Nanobody substitutions against endoribonuclease YoeB

Target, endoribonuclease YoeB: MNRTLTFTDTGWTDYLYWRHTDPATLRKVNRLIDEIRRHGNARGLGSPEPLRRNLSGWWSRRIDHEHRIVYRTDNDTVTVIAC

Starting nanobody, numbered sequentially along the chain: QVQLQESGGGLVQAGGSLRLSCAASGNSIELRTVGWYRQAPGKERELVAGIDLIDETKYADSVKGRFTISRDNAKNTVYLQMNSLKPEDTAVYYCAVSLRGTGFRERYYIYWGQGTQVTVSS

The predicted pose of the binder on its target:
């Protein structure tokens, strides 16, 4: 099942940063998004982990050693707030 | 736009403590990496401490165990607690906010405060 992809304003700005500056990293971001859309919060690539405190209910996966994608899924959507 | 105002610098004896504050206005810094940099005369600016959107931290080796970065998102403010200060900690300290929510590289930081002087006497 593929979920609809939604970006917040901050998430979209982050996505465009990679698009303009680092195509290799953008390809990794795209692969992670595809994994999230198919498998939801907890399964798939990037060492998914639940977040706490101010980001409770959100998840992250590693893009590389420095960067993470921060997201949440429900039955129908993936929301990306940062990458 | 984000405007940054540092406070809390000053003169302190070696072994003492100071707490720096960086108040941000204009936009929220909650999802952004924030850092403290310092520059001593004749030296290049260096990252002292950073905290990312999930509160993971990075410290310069020279300050590990002595300095602690924290943030209070409700007040849109970041702090640097500096303990066991040494004369070599003397520098102008700058607060900076990154374009990114992760990563601590200097090129990511686009908003900078004017700096606050910290002077540690022997």
């Amino acid at each position: 099942m593929n979920r609809t992809l939604t970006f917040t304003d901050t998430g979209w700005t982050d996505y465009l940063y990679w698009r303009h500056t680092d195509p290799a990293t953008l390809r990794k971001v795209n692969r992670l998004i595809d994994e999230i859309r198919r498998h939801g919060n907890a399964r798939g690539l990037g060492s998914p982990e639940p977040l706490r405190r101010n980001l409770s209910g959100w998840w992250s996966r590693r893009i590389d050693h420095e960067h993470r994608i921060v997201y949440r899924t429900d039955n129908d959507t993936v929301t990306v707030i940062a990458c | 736009q984000v405007q940054l105002q540092e406070s809390g610098g000053g003169l302190v004896q070696a072994g003492g403590s100071l707490r720096l504050s960086c108040a941000a206005s204009g936009n929220s810094i909650e999802l952004r990496t924030v850092g403290w940099y310092r520059q001593a005369p004749g030296k290049e600016r260096e990252l002292v401490a950073g905290i990312d959107l999930i509160d993971e931290t990075k410290y310069a080796d020279s300050v590990k165990g002595r300095f602690t970065i924290s943030r209070d998102n409700a007040k849109n403010t970041v702090y640097l607690q500096m303990n066991s200060l040494k004369p070599e900690d003397t520098a102008v300290y700058y607060c900076a906010v990154s374009l990114r929510g992760t990563g601590f590289r200097e090129r990511y930081y686009i908003y900078w405060g004017q700096g606050t002087q910290v002077t540690v006497s022997s």

Every structure and binding verdict here comes from computation rather than experiment.

Q: The first candidate changes the binder's E to R at position 30 (CDR1) and R to E at position 107 (CDR3). E30 hydrogen-bonds to target N54, while R107 has no lasting contact. Is binding diminished?

A: No, it is predicted to be enhanced, and this candidate becomes the running best. R30 only grazes target L55, E107 stays clear, and binder D55 loses its salt bridge to target R53. These contacts do not explain the gain.

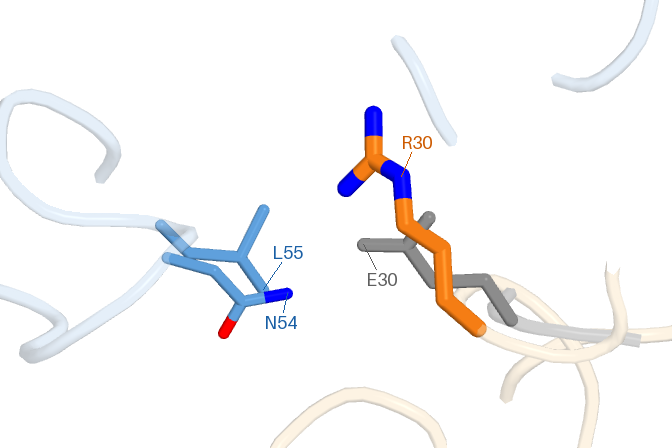
E to R at position 30 near target N54 and L55, with the old side chain gray, the new one orange and target residues blue. The close-ups each come from a single predicted structure, whose polar contacts are dashed; some don't hold up in repeat predictions, and the text doesn't count them.

Q: I'm worried that R to K at position 30 and R to S at position 105 (CDR3) might wreck binding. R30 grazes target L55, and R105 packs and forms a salt bridge with target E66. Should I be?

A: Yes, binding is predicted to worsen, so both are dropped, as with any candidate that falls behind. K30 makes no steady contact and S105 merely brushes E66. Losing the charge pair is a plausible cause.

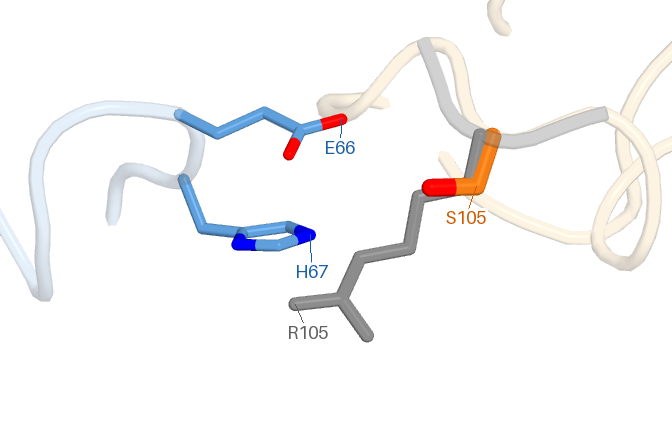
R to S at position 105, with target E66 and H67.

Q: In CDR3, G103 lightly touches target E66 and H67, and F104 brushes E66. Evaluate G to L at position 103 with F to L at position 104: better binder, worse or equivalent?

A: A far worse predicted binder. L103 finds no lasting contact, L104 still brushes E66, and binder R100 and T102 lose hydrogen bonds to the target backbone. The loop may need glycine's smallness and flexibility at 103.

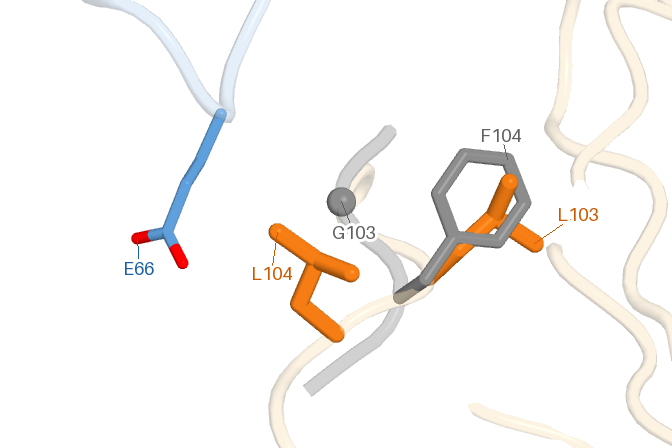
G to L at position 103 and F to L at position 104 near target E66, with the old binder laid onto the new pose.

Q: R30 grazes target L55, and L53 (CDR2) packs against target V70. Should R to E at position 30 with L to F at position 53 be considered a downgrade?

A: Yes, a large predicted downgrade. E30 has no steady contact. F53 reaches target L55, V70 and A82, but binder R100 comes off target Y17 and T102 loses its bond to target R68. The larger ring may displace CDR3.

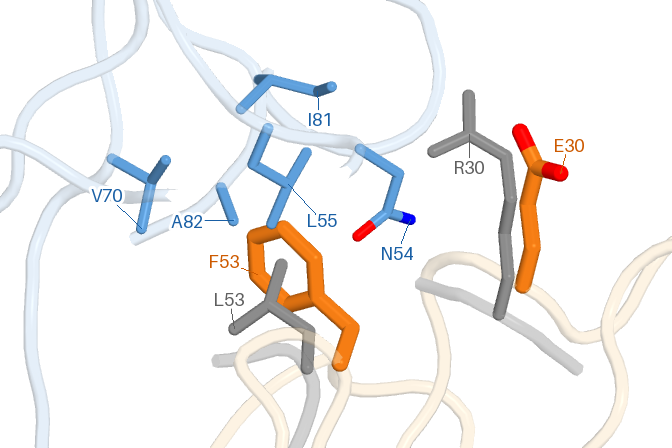
L to F at position 53 and R to E at position 30, with target N54, L55, V70, I81 and A82.

Q: L53 rests on target V70, and T102 (CDR3) hydrogen-bonds to the backbone of target R68. Could you check whether L to K at position 53 with T to L at position 102 gives the target a stronger partner?

A: No, a much weaker one is predicted, with no reliable placement on the target. A charge against hydrophobic V70 or extra bulk at 102 could be responsible.

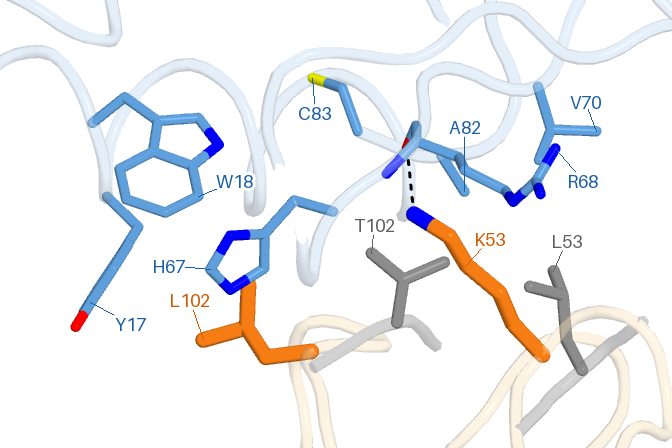
L to K at position 53 and T to L at position 102, with target H67, R68 and V70.

Q: L31 (CDR1) skims target L55 and I81, and T102 bonds to target R68's backbone. Relative to the running best, would L to T at position 31 with T to S at position 102 raise or lower binding?

A: Lower it, the prediction says. T31 packs against I81, S102 keeps the hydrogen bond, and binder D55 regains its salt bridge to target R53. The contacts leave the decline unexplained.

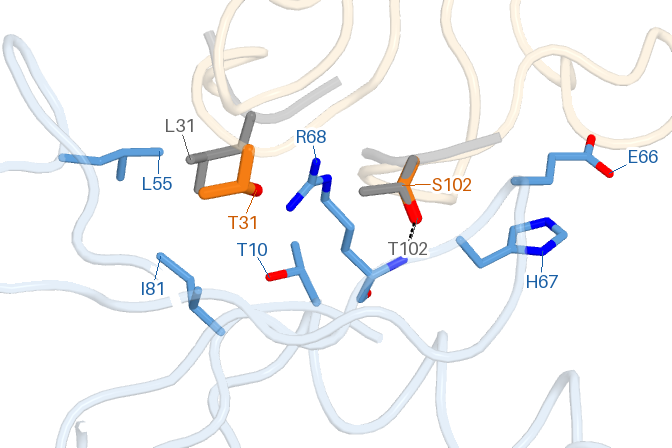
T to S at position 102 and L to T at position 31, with target L55, R68 and I81.

Q: T102 bonds to target R68's backbone, while Y108 (CDR3) packs against target Y17 and H67 and hydrogen-bonds to H67. Is binding diminished by T to V at position 102 with Y to R at position 108?

A: Yes, greatly diminished in the prediction, which yields no trustworthy pose. Valine lacks threonine's hydroxyl and arginine lacks tyrosine's ring, and either loss could matter.

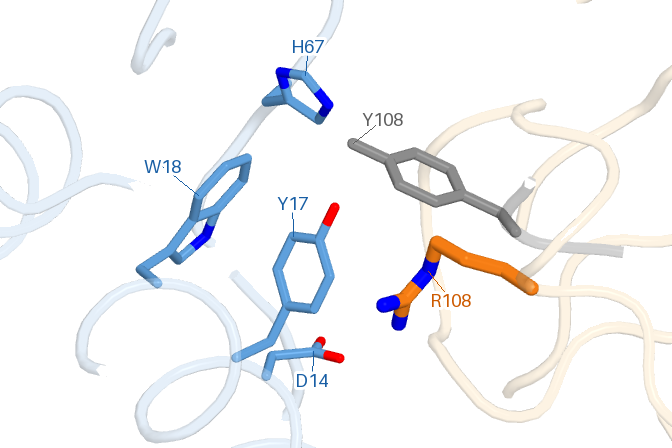
Y to R at position 108, with target Y17, W18 and H67.

Q: E56 (CDR2) forms salt bridges with target R62 and R68, and I110 (CDR3) has no lasting contact. Should I worry that E to R at position 56 with I to V at position 110 might wreck binding?

A: No, the pair is predicted to enhance it and joins the running best. R56 hydrogen-bonds to the backbone of target E66, despite lying near positively charged R68, and V110 stays clear. Binder F104 gains a backbone hydrogen bond to E66, while R105 loses its packing there. The new bonds may outweigh the lost salt bridges, though neither substitution is tested alone.

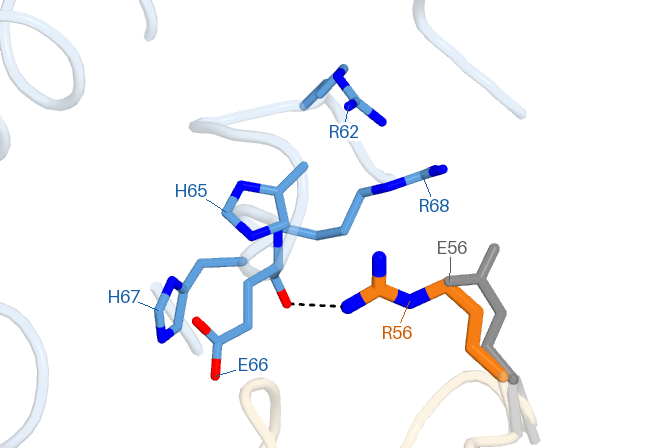
E to R at position 56, with target R62, E66 and R68.

Q: G101 (CDR3) brushes target D14, and Y108 packs against target Y17 and bonds to H67. Evaluate G to A at position 101 with Y to T at position 108: better, worse or equivalent?

A: Much worse, as modelled. A101 grazes target A82, and T108 holds no contact. Threonine has a hydroxyl but is probably too short to replace tyrosine.

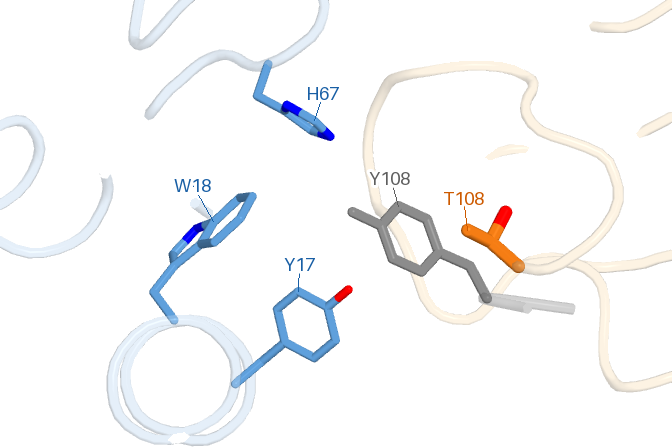
Y to T at position 108, with target Y17, W18 and H67.

Q: I54 (CDR2) packs against target L51, and G103 skims target E66 and H67. We would like to know whether I to F at position 54 with G to H at position 103 is a downgrade.

A: Yes, a steep predicted downgrade, with no dependable docking arrangement. Both substitutions introduce rings where space may be limited.

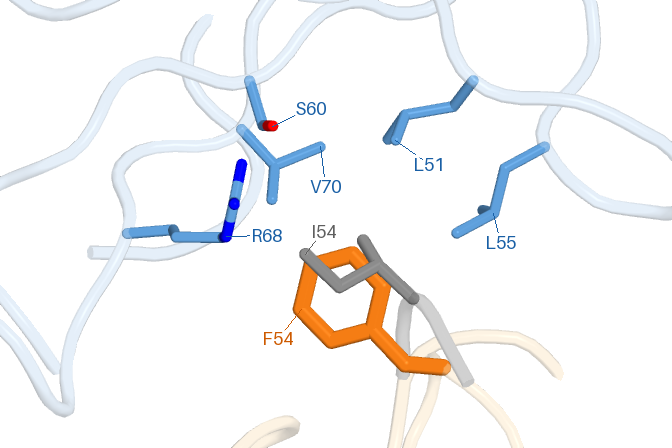
I to F at position 54, with target L51, L55 and V70.

Q: R56 bonds to target E66's backbone near R68, and G103 skims target E66 and H67. Does R to K at position 56 with G to D at position 103 make a stronger partner?

A: No, a far weaker predicted partner that settles into no clear pose. Aspartate could repel E66 or strain the loop, and lysine may not reproduce arginine's hydrogen bonding.

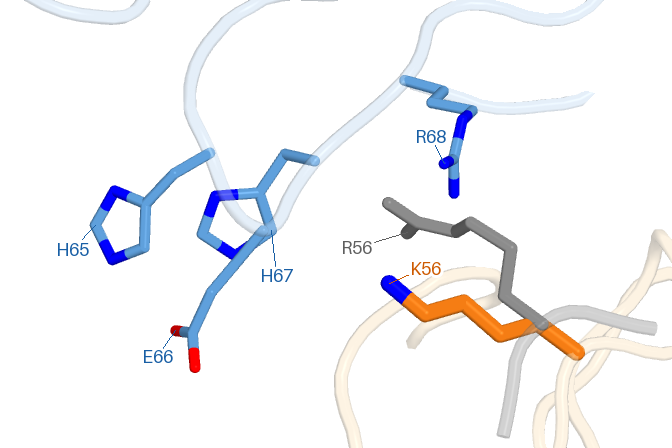
R to K at position 56, with target H65, E66, H67 and R68.

Q: R56 bonds to target E66's backbone, and R105 pairs with its charge. Would R to F at position 56 with R to H at position 105 raise or lower binding?

A: It is expected to lower it. F56 has no steady contact, H105 only skims target E66 and H67, and binder F104 loses its backbone bond. Binder K58 picks up a salt bridge to E66, apparently too little to compensate.

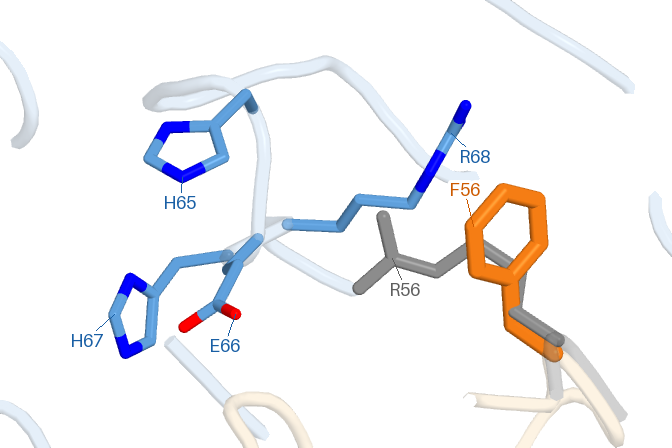
R to F at position 56, with target H65, E66, H67 and R68.

Q: L31 grazes target T10, L55 and I81, and Y108 engages target Y17 and H67. Is binding diminished by L to R at position 31 with Y to G at position 108?

A: Yes, predicted binding falls sharply. R31 packs against I81 and CDR2 gains hydrophobic contacts, but G108 makes no lasting contact and binder R105 loses its salt bridge. The tyrosine may help hold CDR3 in place.

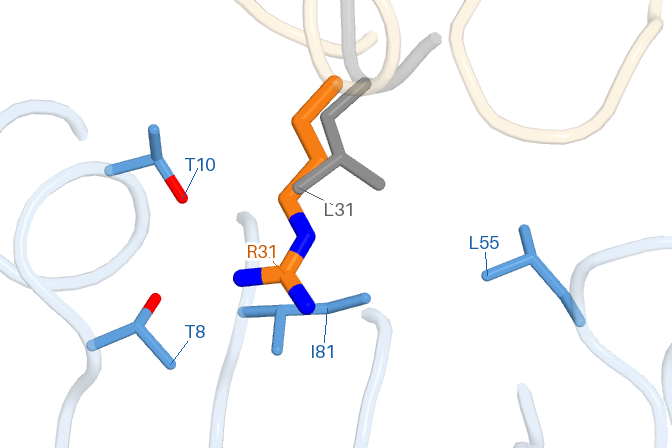
L to R at position 31, with target T8, T10, L55 and I81.

Q: R56 bonds to target E66's backbone. R100 (CDR3) packs against target D14, Y17 and W18, forms a salt bridge with D14 and bonds to C83's backbone. Might R to N at position 56 with R to Y at position 100 wreck binding?

A: Yes, binding is predicted to worsen greatly. N56 merely brushes target R68. Y100 packs against target T13, D14 and Y17 without the salt bridge or hydrogen bond, suggesting that packing alone is insufficient here.

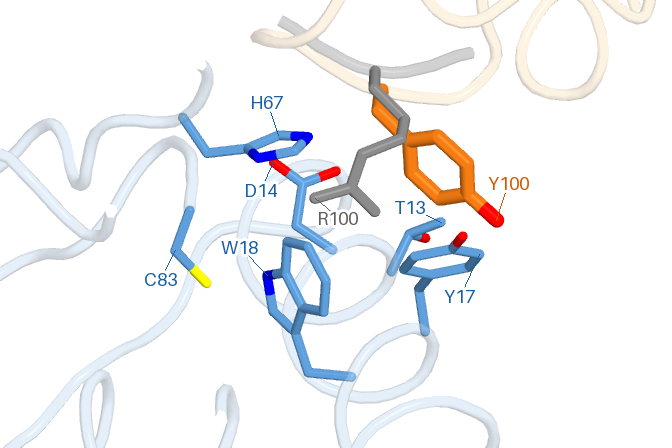
R to Y at position 100, with target T13, D14, Y17, W18 and C83.

Q: I54 rests on target L51, and T102 bonds to target R68's backbone. How do I to A at position 54 and T to W at position 102 rate together: better, worse or equivalent?

A: Far worse by prediction. A54 only skims target L51 and L55. W102 bonds to R68's backbone and packs against target H67, R68 and V70, but binder R56 loses its hydrogen bond. Lost packing at 54 or crowding at 102 may be the cost.

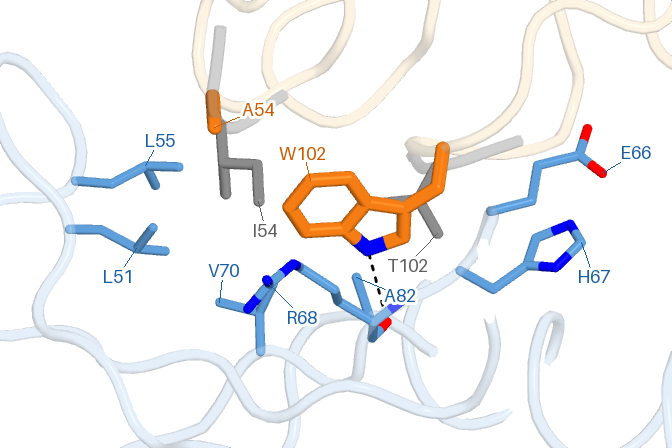
T to W at position 102 and I to A at position 54, with target L51, H67, R68 and V70.

Q: G101 brushes target D14, and T102 bonds to target R68's backbone. Is G to K at position 101 with T to V at position 102 a downgrade?

A: Yes, a major predicted downgrade. K101 packs against target T10 and A82, and V102 against H67 and R68, without the hydrogen bond. The added packing seemingly cannot make up for that bond or for glycine's flexibility.

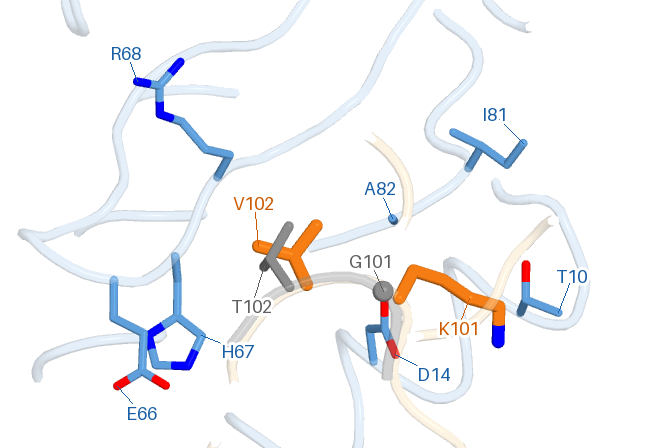
T to V at position 102 and G to K at position 101, with target T10, H67, R68 and A82.

Q: L99 (CDR3) grazes target D14, and F104's backbone bonds to target E66. Could you check whether L to I at position 99 with F to W at position 104 gives a stronger partner?

A: Yes, a stronger predicted partner, and the new running best. I99 still grazes D14, while W104 keeps the backbone bond and adds packing against E66. The broader ring is the likelier contributor, though the two are not tested separately.

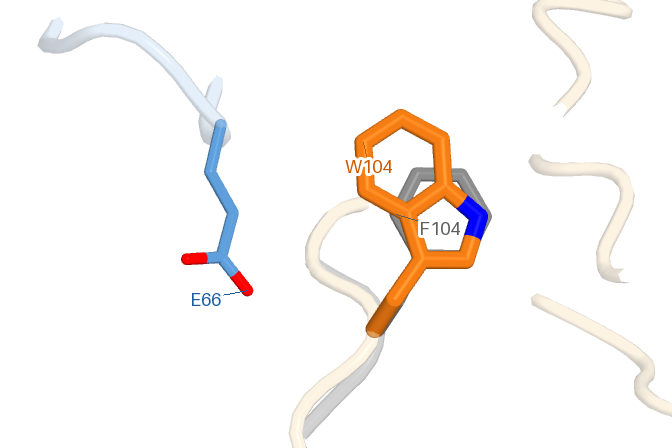
F to W at position 104, with target E66.

Q: L53 packs against target V70, while R56 bonds to target E66's backbone and packs against R68. Would L to Y at position 53 with R to K at position 56 raise or lower binding?

A: Lower it greatly, by prediction, and no credible pose emerges. Tyrosine may be too bulky beside V70, and lysine's charge alone may not replace arginine.

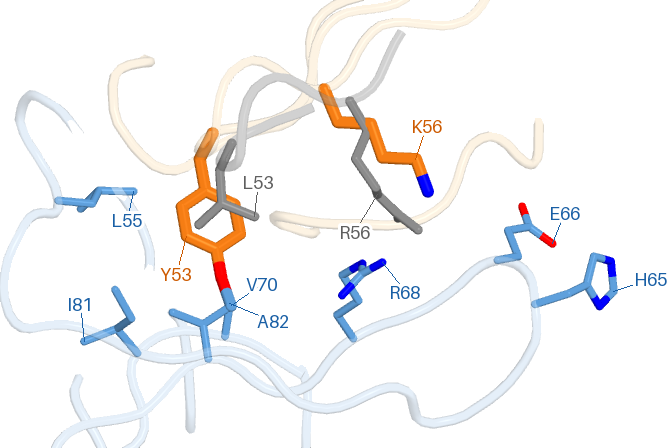
L to Y at position 53 and R to K at position 56, with target E66, R68 and V70.

Q: R56 contacts target E66 and R68, and Y108 engages target Y17 and H67. Is binding diminished by R to E at position 56 with Y to I at position 108?

A: Yes, heavily diminished in the model. E56 restores a salt bridge to R68, but I108 only brushes Y17. Binder T102 and G103 lose their hydrogen bonds to the target backbone, and R105 its salt bridge, suggesting that CDR3 loosens.

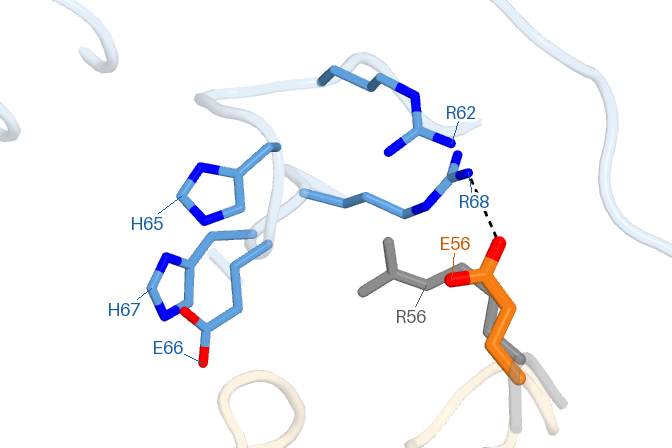
R to E at position 56, with target R62, E66 and R68.

The best design overall carries E to R at positions 30 and 56, L to I at position 99, F to W at position 104, R to E at position 107 and I to V at position 110. Its modelled interface is confident, and it is predicted to bind far better than the start.

Best design: QVQLQESGGGLVQAGGSLRLSCAASGNSIRLRTVGWYRQAPGKERELVAGIDLIDRTKYADSVKGRFTISRDNAKNTVYLQMNSLKPEDTAVYYCAVSIRGTGWREEYYVYWGQGTQVTVSS

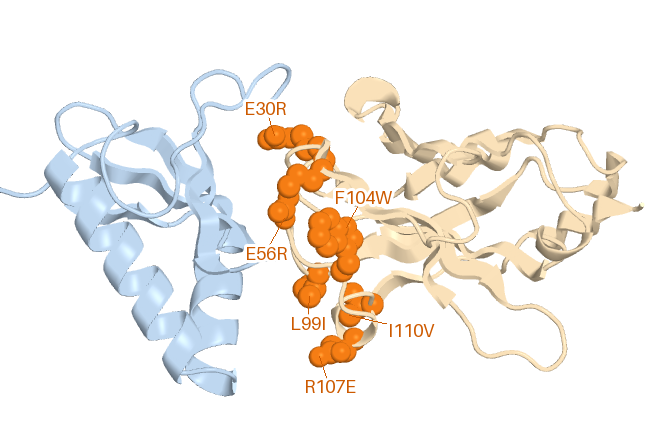
The whole final complex, with the target pale blue, the binder pale orange and side chains that differ from the start as orange spheres.

Because substitutions come in pairs, each positional preference is an inference. The predictions favor a binder that grips mainly through CDR3. R100 supplies a long, positive side chain for target D14, Y17, W18 and the C83 backbone, and Y108 supplies a ring and hydroxyl for target Y17 and H67. Along target E66 to R68, the preference is for small, polar T102, backbone hydrogen bonds from G103 and the large aromatic W104, and positive charge at R105.

In CDR2, the predictions favor medium-sized aliphatic side chains, L53 against target V70 and I54 against target L51, with R56 reaching the E66 backbone. They disfavor replacing G101 or G103, putting hydrophobic residues at 102, placing rings at 53 or 54 or lysine at 53, and giving up R56, R100, R105 or Y108. Extra packing is generally a poor trade when it costs hydrogen bonds to the target backbone.